# Side-chain changes in an antibody Fv designed against a cupin domain

Target, a cupin type-2 domain-containing protein from Candidatus Rokubacteria bacterium: MLEETDRQIDNARVRVTRHRLAPGAHTGFHRHECDYVVVPVTAGRMRTVEGGKELFSDLSSGVAYFRPAGVEHDVFNSGDQELVFVEVEIIR

Starting Fv: VH: EVQLVQSGAEVKKPGASVKVSCKASGYTFTIFPIYWVRQAPGQGLEWIGEINPQNGFANFNEKFKSRATLTVDTSTSTAYLELSSLRSEDTAVYYCARLHPTAYWGQGTLVTVSS VL: DIQMTQSPSSLSASVGDRVTITCKASQNVRSRLAWFQQKPGKAPKGLIYSASRLYSGVPSRFSGSGSGTDFTLTISSLQPEDFATYYCQQLKSYPFTFGQGTKVEIK

Predicted starting complex, target first:
């Protein structure tokens, strides 16, 4: 199953997209062209496949983090509940 | 290095089933999805579905959803495509692939469906 | 389903020519687009991922560009070994559809 997304803001300074992943769903492999901030809406467990490796992370609602431009990965909901987060891409 | 080695050619009658294997080597099998694609003679590429070896979850092109089954055996690092209720239009070369971060394709398996 | 339409369906060109193949998606696929090369009787080979990134080992004469719905594969100086059929594939939404292919023939 692939994620569902909706673009909330798209302007000259930022692109804001909400991501919704059912249990076992993933984003598909993609590359980030911008620096971006991730803001979890739900708590949950995430598996990220990047650079030939996998990393598991526990997300807490409202606890944001930053990732640089150039990240290429596939992100999976490895928990048993729906995972929702917002990505804020910073356009320069 | 990374290899995807598929089972040999099959000849089937209409109504039968076929099971194609794809054995992976050279990487940790459970990390990456395996894609299945087919190509009828003289035709383009058609995506069948994908399977996540981590949890065995499969996703399909709606066209194949009722007849296709994707499975994995992580102990042998092997993915399988089973297609049932075969018809003559299922005659094709079937490929497995891992597309990221580097693209690797199996050598293809010709399935011929004829009466 | 997102339809992928390639242009042209076939072309003939001389060694050294610049060749351009286009791929148009029926819906926005952002940059989730790949290009593949297939020679007769062989499995496809990856050329481009994420619209513009070369797969490892792909010659630099290949390049990809575009985002959203309009994409281009360019071969800057066509070589005899570039005789093949080229396919685009969108990887944004299931089913991950391919274009119908572009056959490149060398004169």

The site comprised the target's N-terminal residues, the loop from G24 to F29 with the adjoining H30, R31 and E33, and strand residues including R47, V49, E54, E72 and F76. Antibody residues are marked HC (heavy chain) or LC (light chain), target residues have no prefix, and numbering is sequential along each chain. All structures and effects came from computation, and none was measured experimentally. Each mutant was built on and compared with the template, the best design up to that point.

## The light-chain loops and their heavy-chain neighbours

The first mutant combined HC F32L, HC N59K and LC R32W, and its predicted affinity was far lower. In the template, HC F32 lay against V49 and G52, and HC N59 hydrogen-bonded to the M1 backbone. LC R32 formed a salt bridge with E3 and hydrogen bonds to H30 and the T27 backbone. The mutant could not be placed reliably on the target. Tryptophan cannot pair with an acid as arginine does, which may have contributed.

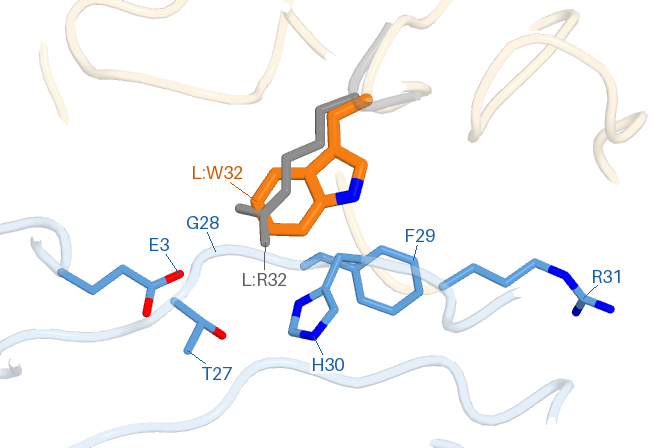
LC R32W overlaid on the template's pose near E3 and T27 to R31, with the old side chain gray, the new one orange and target residues blue. Each close-up shows one of several predicted models, with close polar atoms joined by dashes; the text follows the consensus of the predictions, so the two can differ.

HC F57N with LC R53H raised predicted affinity. LC R53 had pressed against the like-charged R31. The largely neutral histidine kept that contact and hydrogen-bonded to both R31 and E33, while HC N57 gave up most of the phenylalanine's contact with G24. Relief of charge repulsion was a plausible source of the gain. This mutant became the template.

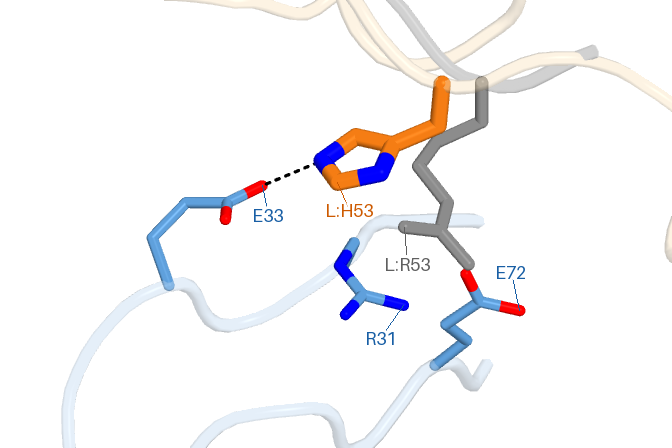
LC R53H with R31, E33 and E72.

For LC R32F with LC Y94L, predicted affinity fell sharply, and no dependable binding mode emerged. LC Y94 had rested on M1 and L2 and hydrogen-bonded to H26. Both replacements were nonpolar, so neither could have reproduced the original side-chain hydrogen bonds or the salt bridge to E3.

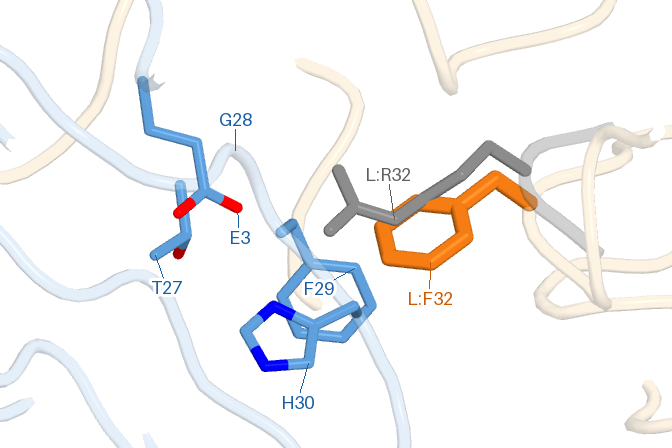
LC R32F with E3 and T27 to H30.

## The heavy chain at R47 and V49

HC I31G with HC Q54E gave a much lower predicted affinity. Glycine retained the backbone hydrogen bond to R47 but lost the isoleucine's packing against V49, K53 and E54. HC E54 stayed against R47, as the glutamine had, and added a salt bridge to it. The new ion pair apparently did not make up for the missing hydrophobic side chain.

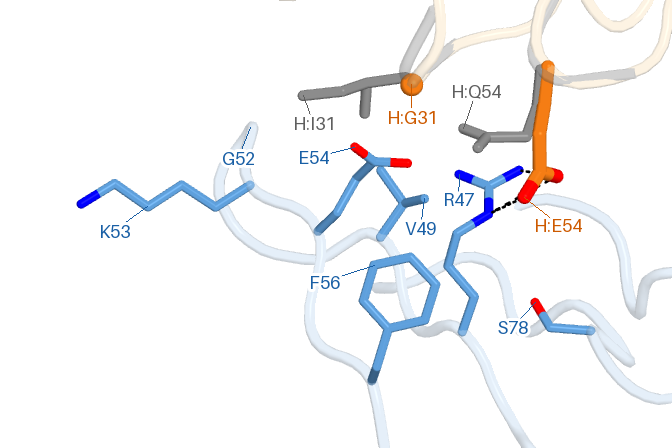
HC I31G and HC Q54E with R47, V49, G52 to E54 and F56.

## The light chain at E3, H26 and R31

The combination of LC R32Y, LC H53K and LC Y94F also lowered predicted affinity greatly, leaving the complex without a well-defined arrangement. It removed the charge that paired with E3, returned a positive charge to the position beside R31 and deleted the hydroxyl facing H26. Any of these could have been responsible.

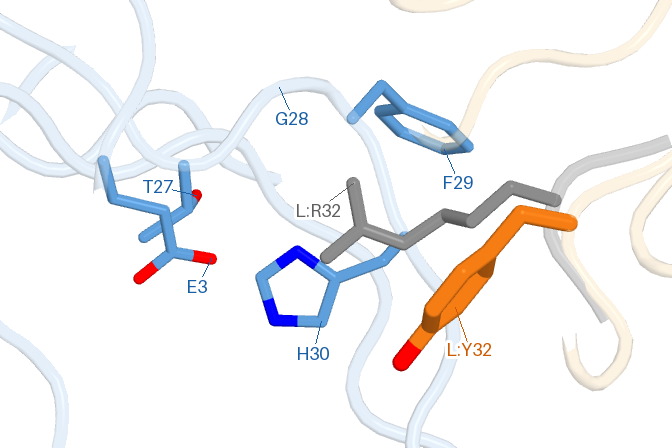
LC R32Y overlaid on the template's pose near E3 and T27 to H30.

## The heavy-chain surface over G52, F76 and R47

With HC F32H and HC P33L, predicted affinity was higher. The histidine made only glancing contact with V49 and G52, where the phenylalanine had packed, and leucine took over the proline's contact with F76. Nearby, HC T30 gained a backbone hydrogen bond to R47, and HC I31 reached G52 while leaving E54. Removing the proline may have let the loop settle differently. Both changes were carried forward.

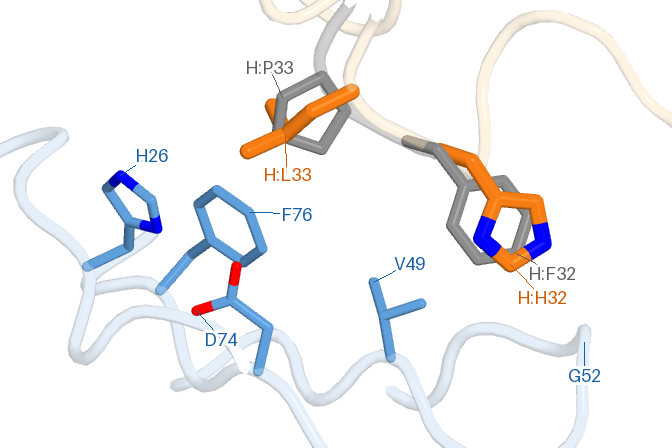
HC P33L and HC F32H with H26, V49, G52, D74 and F76.

The mutant carrying HC N52D, LC S50A and LC S93R likewise had higher predicted affinity. HC N52 had only brushed R47 and F76, whereas the aspartate formed a salt bridge with R47, and HC I31 regained its contact with E54. LC A50 and LC R93 remained at the fringe, near R31 and L2 respectively. The salt bridge was the likeliest cause, although it was not tested alone. All three changes entered the template.

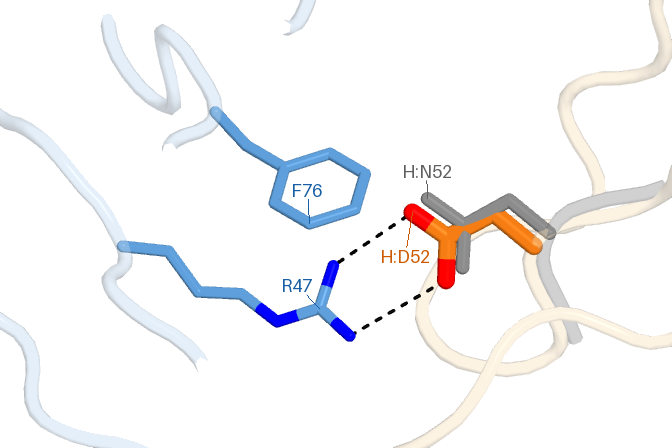
HC N52D with R47 and F76.

## Contacts across both chains

HC I31L with LC Y94R led to a large drop in predicted affinity. Leucine still met K53 and E54 but lost V49, G52 and the backbone hydrogen bond to R47. LC R94 kept L2 but lost M1 and H26. The contacts of HC H32 with G52, HC L33 with F76 and HC E50 with H26 also disappeared. New packing of HC P101 against F29 and LC H53 against E33 suggested that the Fv had shifted.

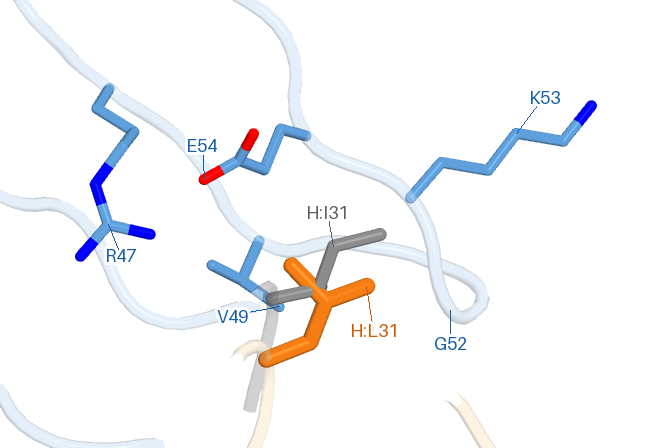
HC I31L with R47, V49 and G52 to E54.

When HC H32R, LC R32Q and LC H53M were combined, predicted affinity was far below the template's, and the Fv's position became uncertain. Glutamine can donate hydrogen bonds but lacks the reach and charge that arginine brought to E3. Methionine could not replace the histidine's bonds to R31 and E33, and HC R32 put a long, charged side chain at the position facing G52.

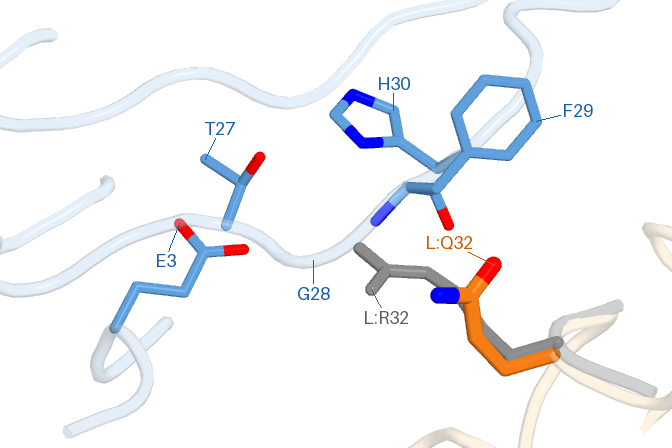
LC R32Q overlaid on the template's pose near E3 and T27 to H30.

HC L33V with HC N59G left predicted affinity essentially unchanged. Valine still packed against F76, now joined by HC D52. Glycine lost the asparagine's hydrogen bond to M1, but the HC A58 backbone formed one instead, perhaps compensating. LC Y94 lost its bond to H26, and LC R30 came near the like-charged R15. The template was retained.

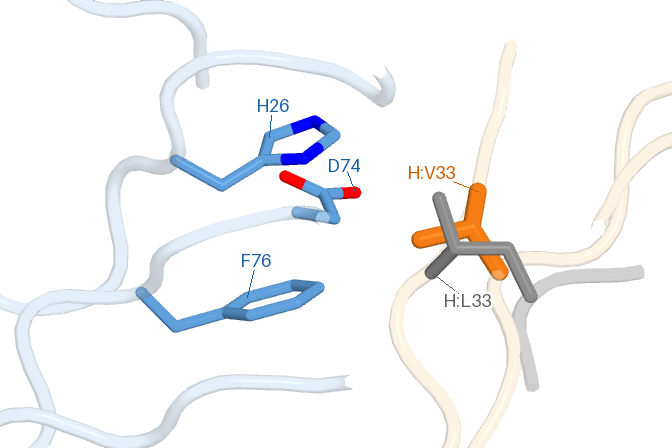
HC L33V with H26, D74 and F76.

Predicted affinity decreased with HC E50T and HC Q54Y. The shorter threonine lost the glutamate's hydrogen bond to H26 and made no lasting contact. Tyrosine extended the packing from R47 to E54 and F56, but the bonds from HC I31 to R47 and LC Y94 to H26 were lost, as was the contact of HC H32 with G52. The added aromatic surface seemed insufficient to offset these losses.

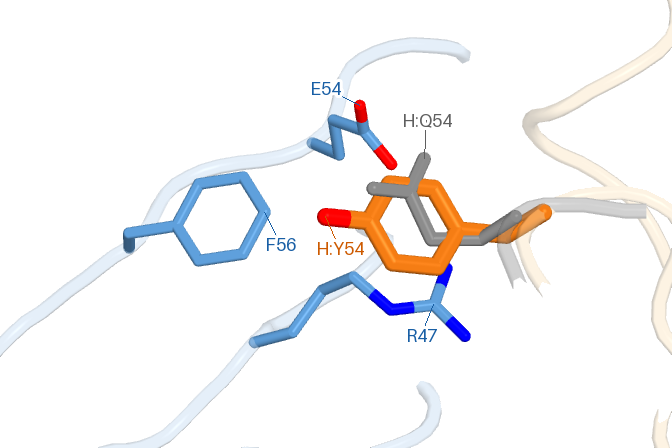
HC Q54Y with R47, E54 and F56.

LC R32G with LC Y94L produced a much lower predicted affinity and no trustworthy model of the complex. Glycine offered no side chain to E3, T27 or H30, and leucine had no hydroxyl for H26. Since small and bulky replacements of LC R32 had fared alike, crowding alone was an unlikely explanation.

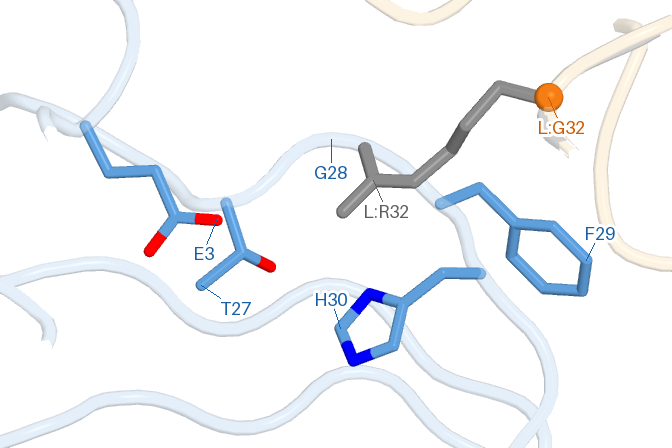
LC R32G overlaid on the template's pose near E3 and T27 to H30.

## The heavy-chain loops and adjoining light-chain positions

Changes HC I31N and HC L33F together reduced predicted affinity steeply. Asparagine hydrogen-bonded to the G52 backbone but lost the isoleucine's packing and its backbone bond to R47. HC F33 touched H26 as well as F76, and LC H53 gained packing against E33, while HC E50 lost its bond to H26 and HC H32 left G52. The polar residue probably suited the V49 surface poorly, and the larger ring may have displaced the glutamate.

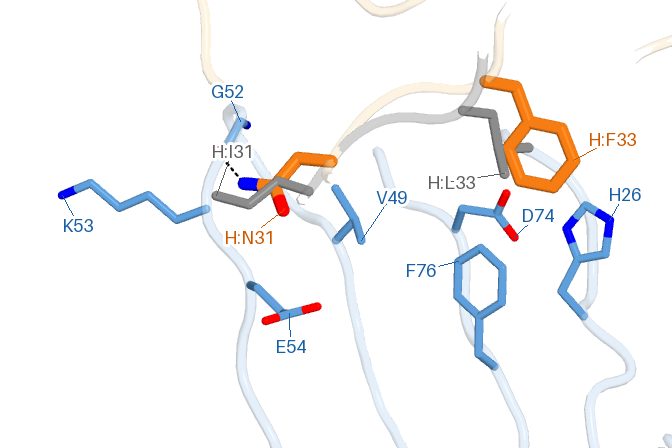
HC I31N and HC L33F with H26, V49, G52 to E54, D74 and F76.

A lower predicted affinity followed HC Q54D with HC H100Y. The aspartate kept the contact with R47 and added a salt bridge, but it also lay close to the target's E54, where repulsion may have offset the benefit. Tyrosine rested against F29 as histidine had, so the contacts did not reveal its contribution.

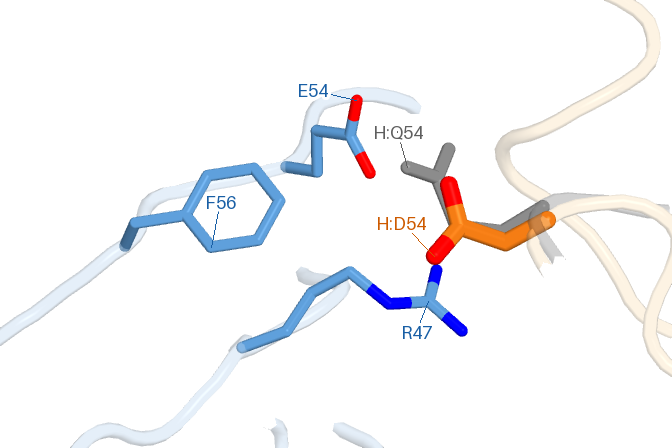
HC Q54D with R47, E54 and F56.

For HC I31L, LC R32P and LC Y49H, predicted affinity was far lower, and the binding mode was unresolved. Besides altering the side chain over V49 and removing the partner of E3, this mutant shortened a framework residue, LC Y49, that had packed against F29 and E72 and hydrogen-bonded to E72. The individual effects could not be separated.

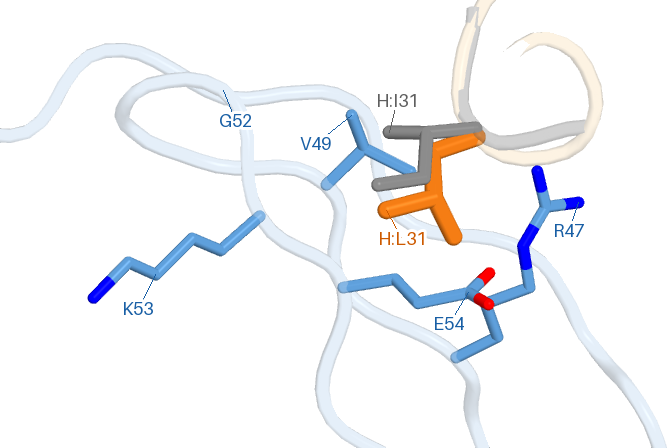
HC I31L overlaid on the template's pose near R47, V49 and G52 to E54.

HC H32N with LC R30Y made little difference to predicted affinity. Asparagine lost the contact with G52 and only grazed V49. Tyrosine replaced a like-charge approach to R7 with packing against it, and LC A50 moved against R31. The gains and losses may have cancelled, and neither change was kept.

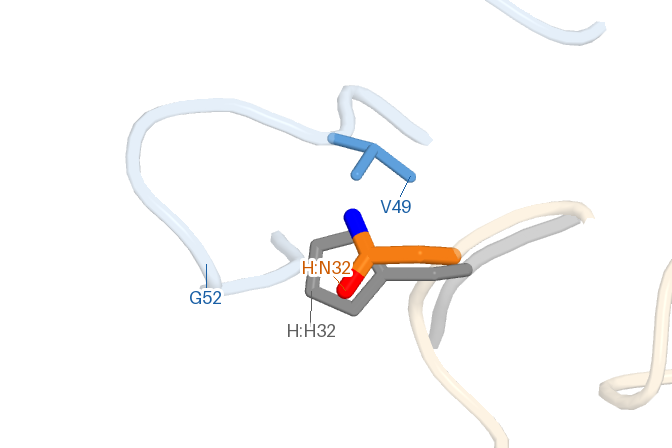
HC H32N with V49 and G52.

## The resulting interface

The best design carried HC F32H, HC P33L, HC N52D, HC F57N, LC S50A, LC R53H and LC S93R. Its interface was modelled with confidence, and its predicted affinity was far higher than that of the starting Fv.

Final Fv: VH: EVQLVQSGAEVKKPGASVKVSCKASGYTFTIHLIYWVRQAPGQGLEWIGEIDPQNGNANFNEKFKSRATLTVDTSTSTAYLELSSLRSEDTAVYYCARLHPTAYWGQGTLVTVSS VL: DIQMTQSPSSLSASVGDRVTITCKASQNVRSRLAWFQQKPGKAPKGLIYAASHLYSGVPSRFSGSGSGTDFTLTISSLQPEDFATYYCQQLKRYPFTFGQGTKVEIK

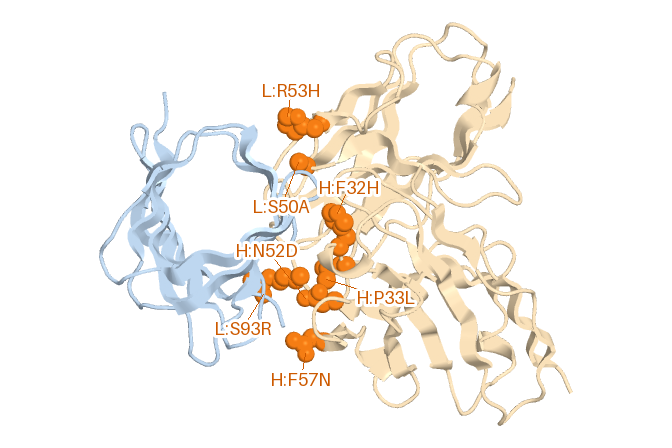
The final complex, with the target pale blue, the Fv pale orange and side chains that differ from the start as orange spheres.

Because every mutant held several changes, preferences at single positions remained inferences. The predictions favored arginine at LC 32, bridging E3, T27 and H30, and isoleucine at HC 31, covering V49 and G52 to E54. Every mutant that replaced either had much lower predicted affinity. They also favored aspartate at HC 52 opposite R47, histidine at LC 53 beside R31 and E33, and leucine or valine at HC 33 against F76. Glutamate at HC 50 and tyrosine at LC 94 appeared worth keeping around H26, as did tyrosine at LC 49 beside F29 and E72.

The predictions disfavored a positive charge next to R31 and an acidic or aromatic replacement for HC Q54, even when it added contacts. HC 32, HC 59 and LC 30 seemed more tolerant, accepting asparagine, glycine and tyrosine, respectively, in the combinations tested.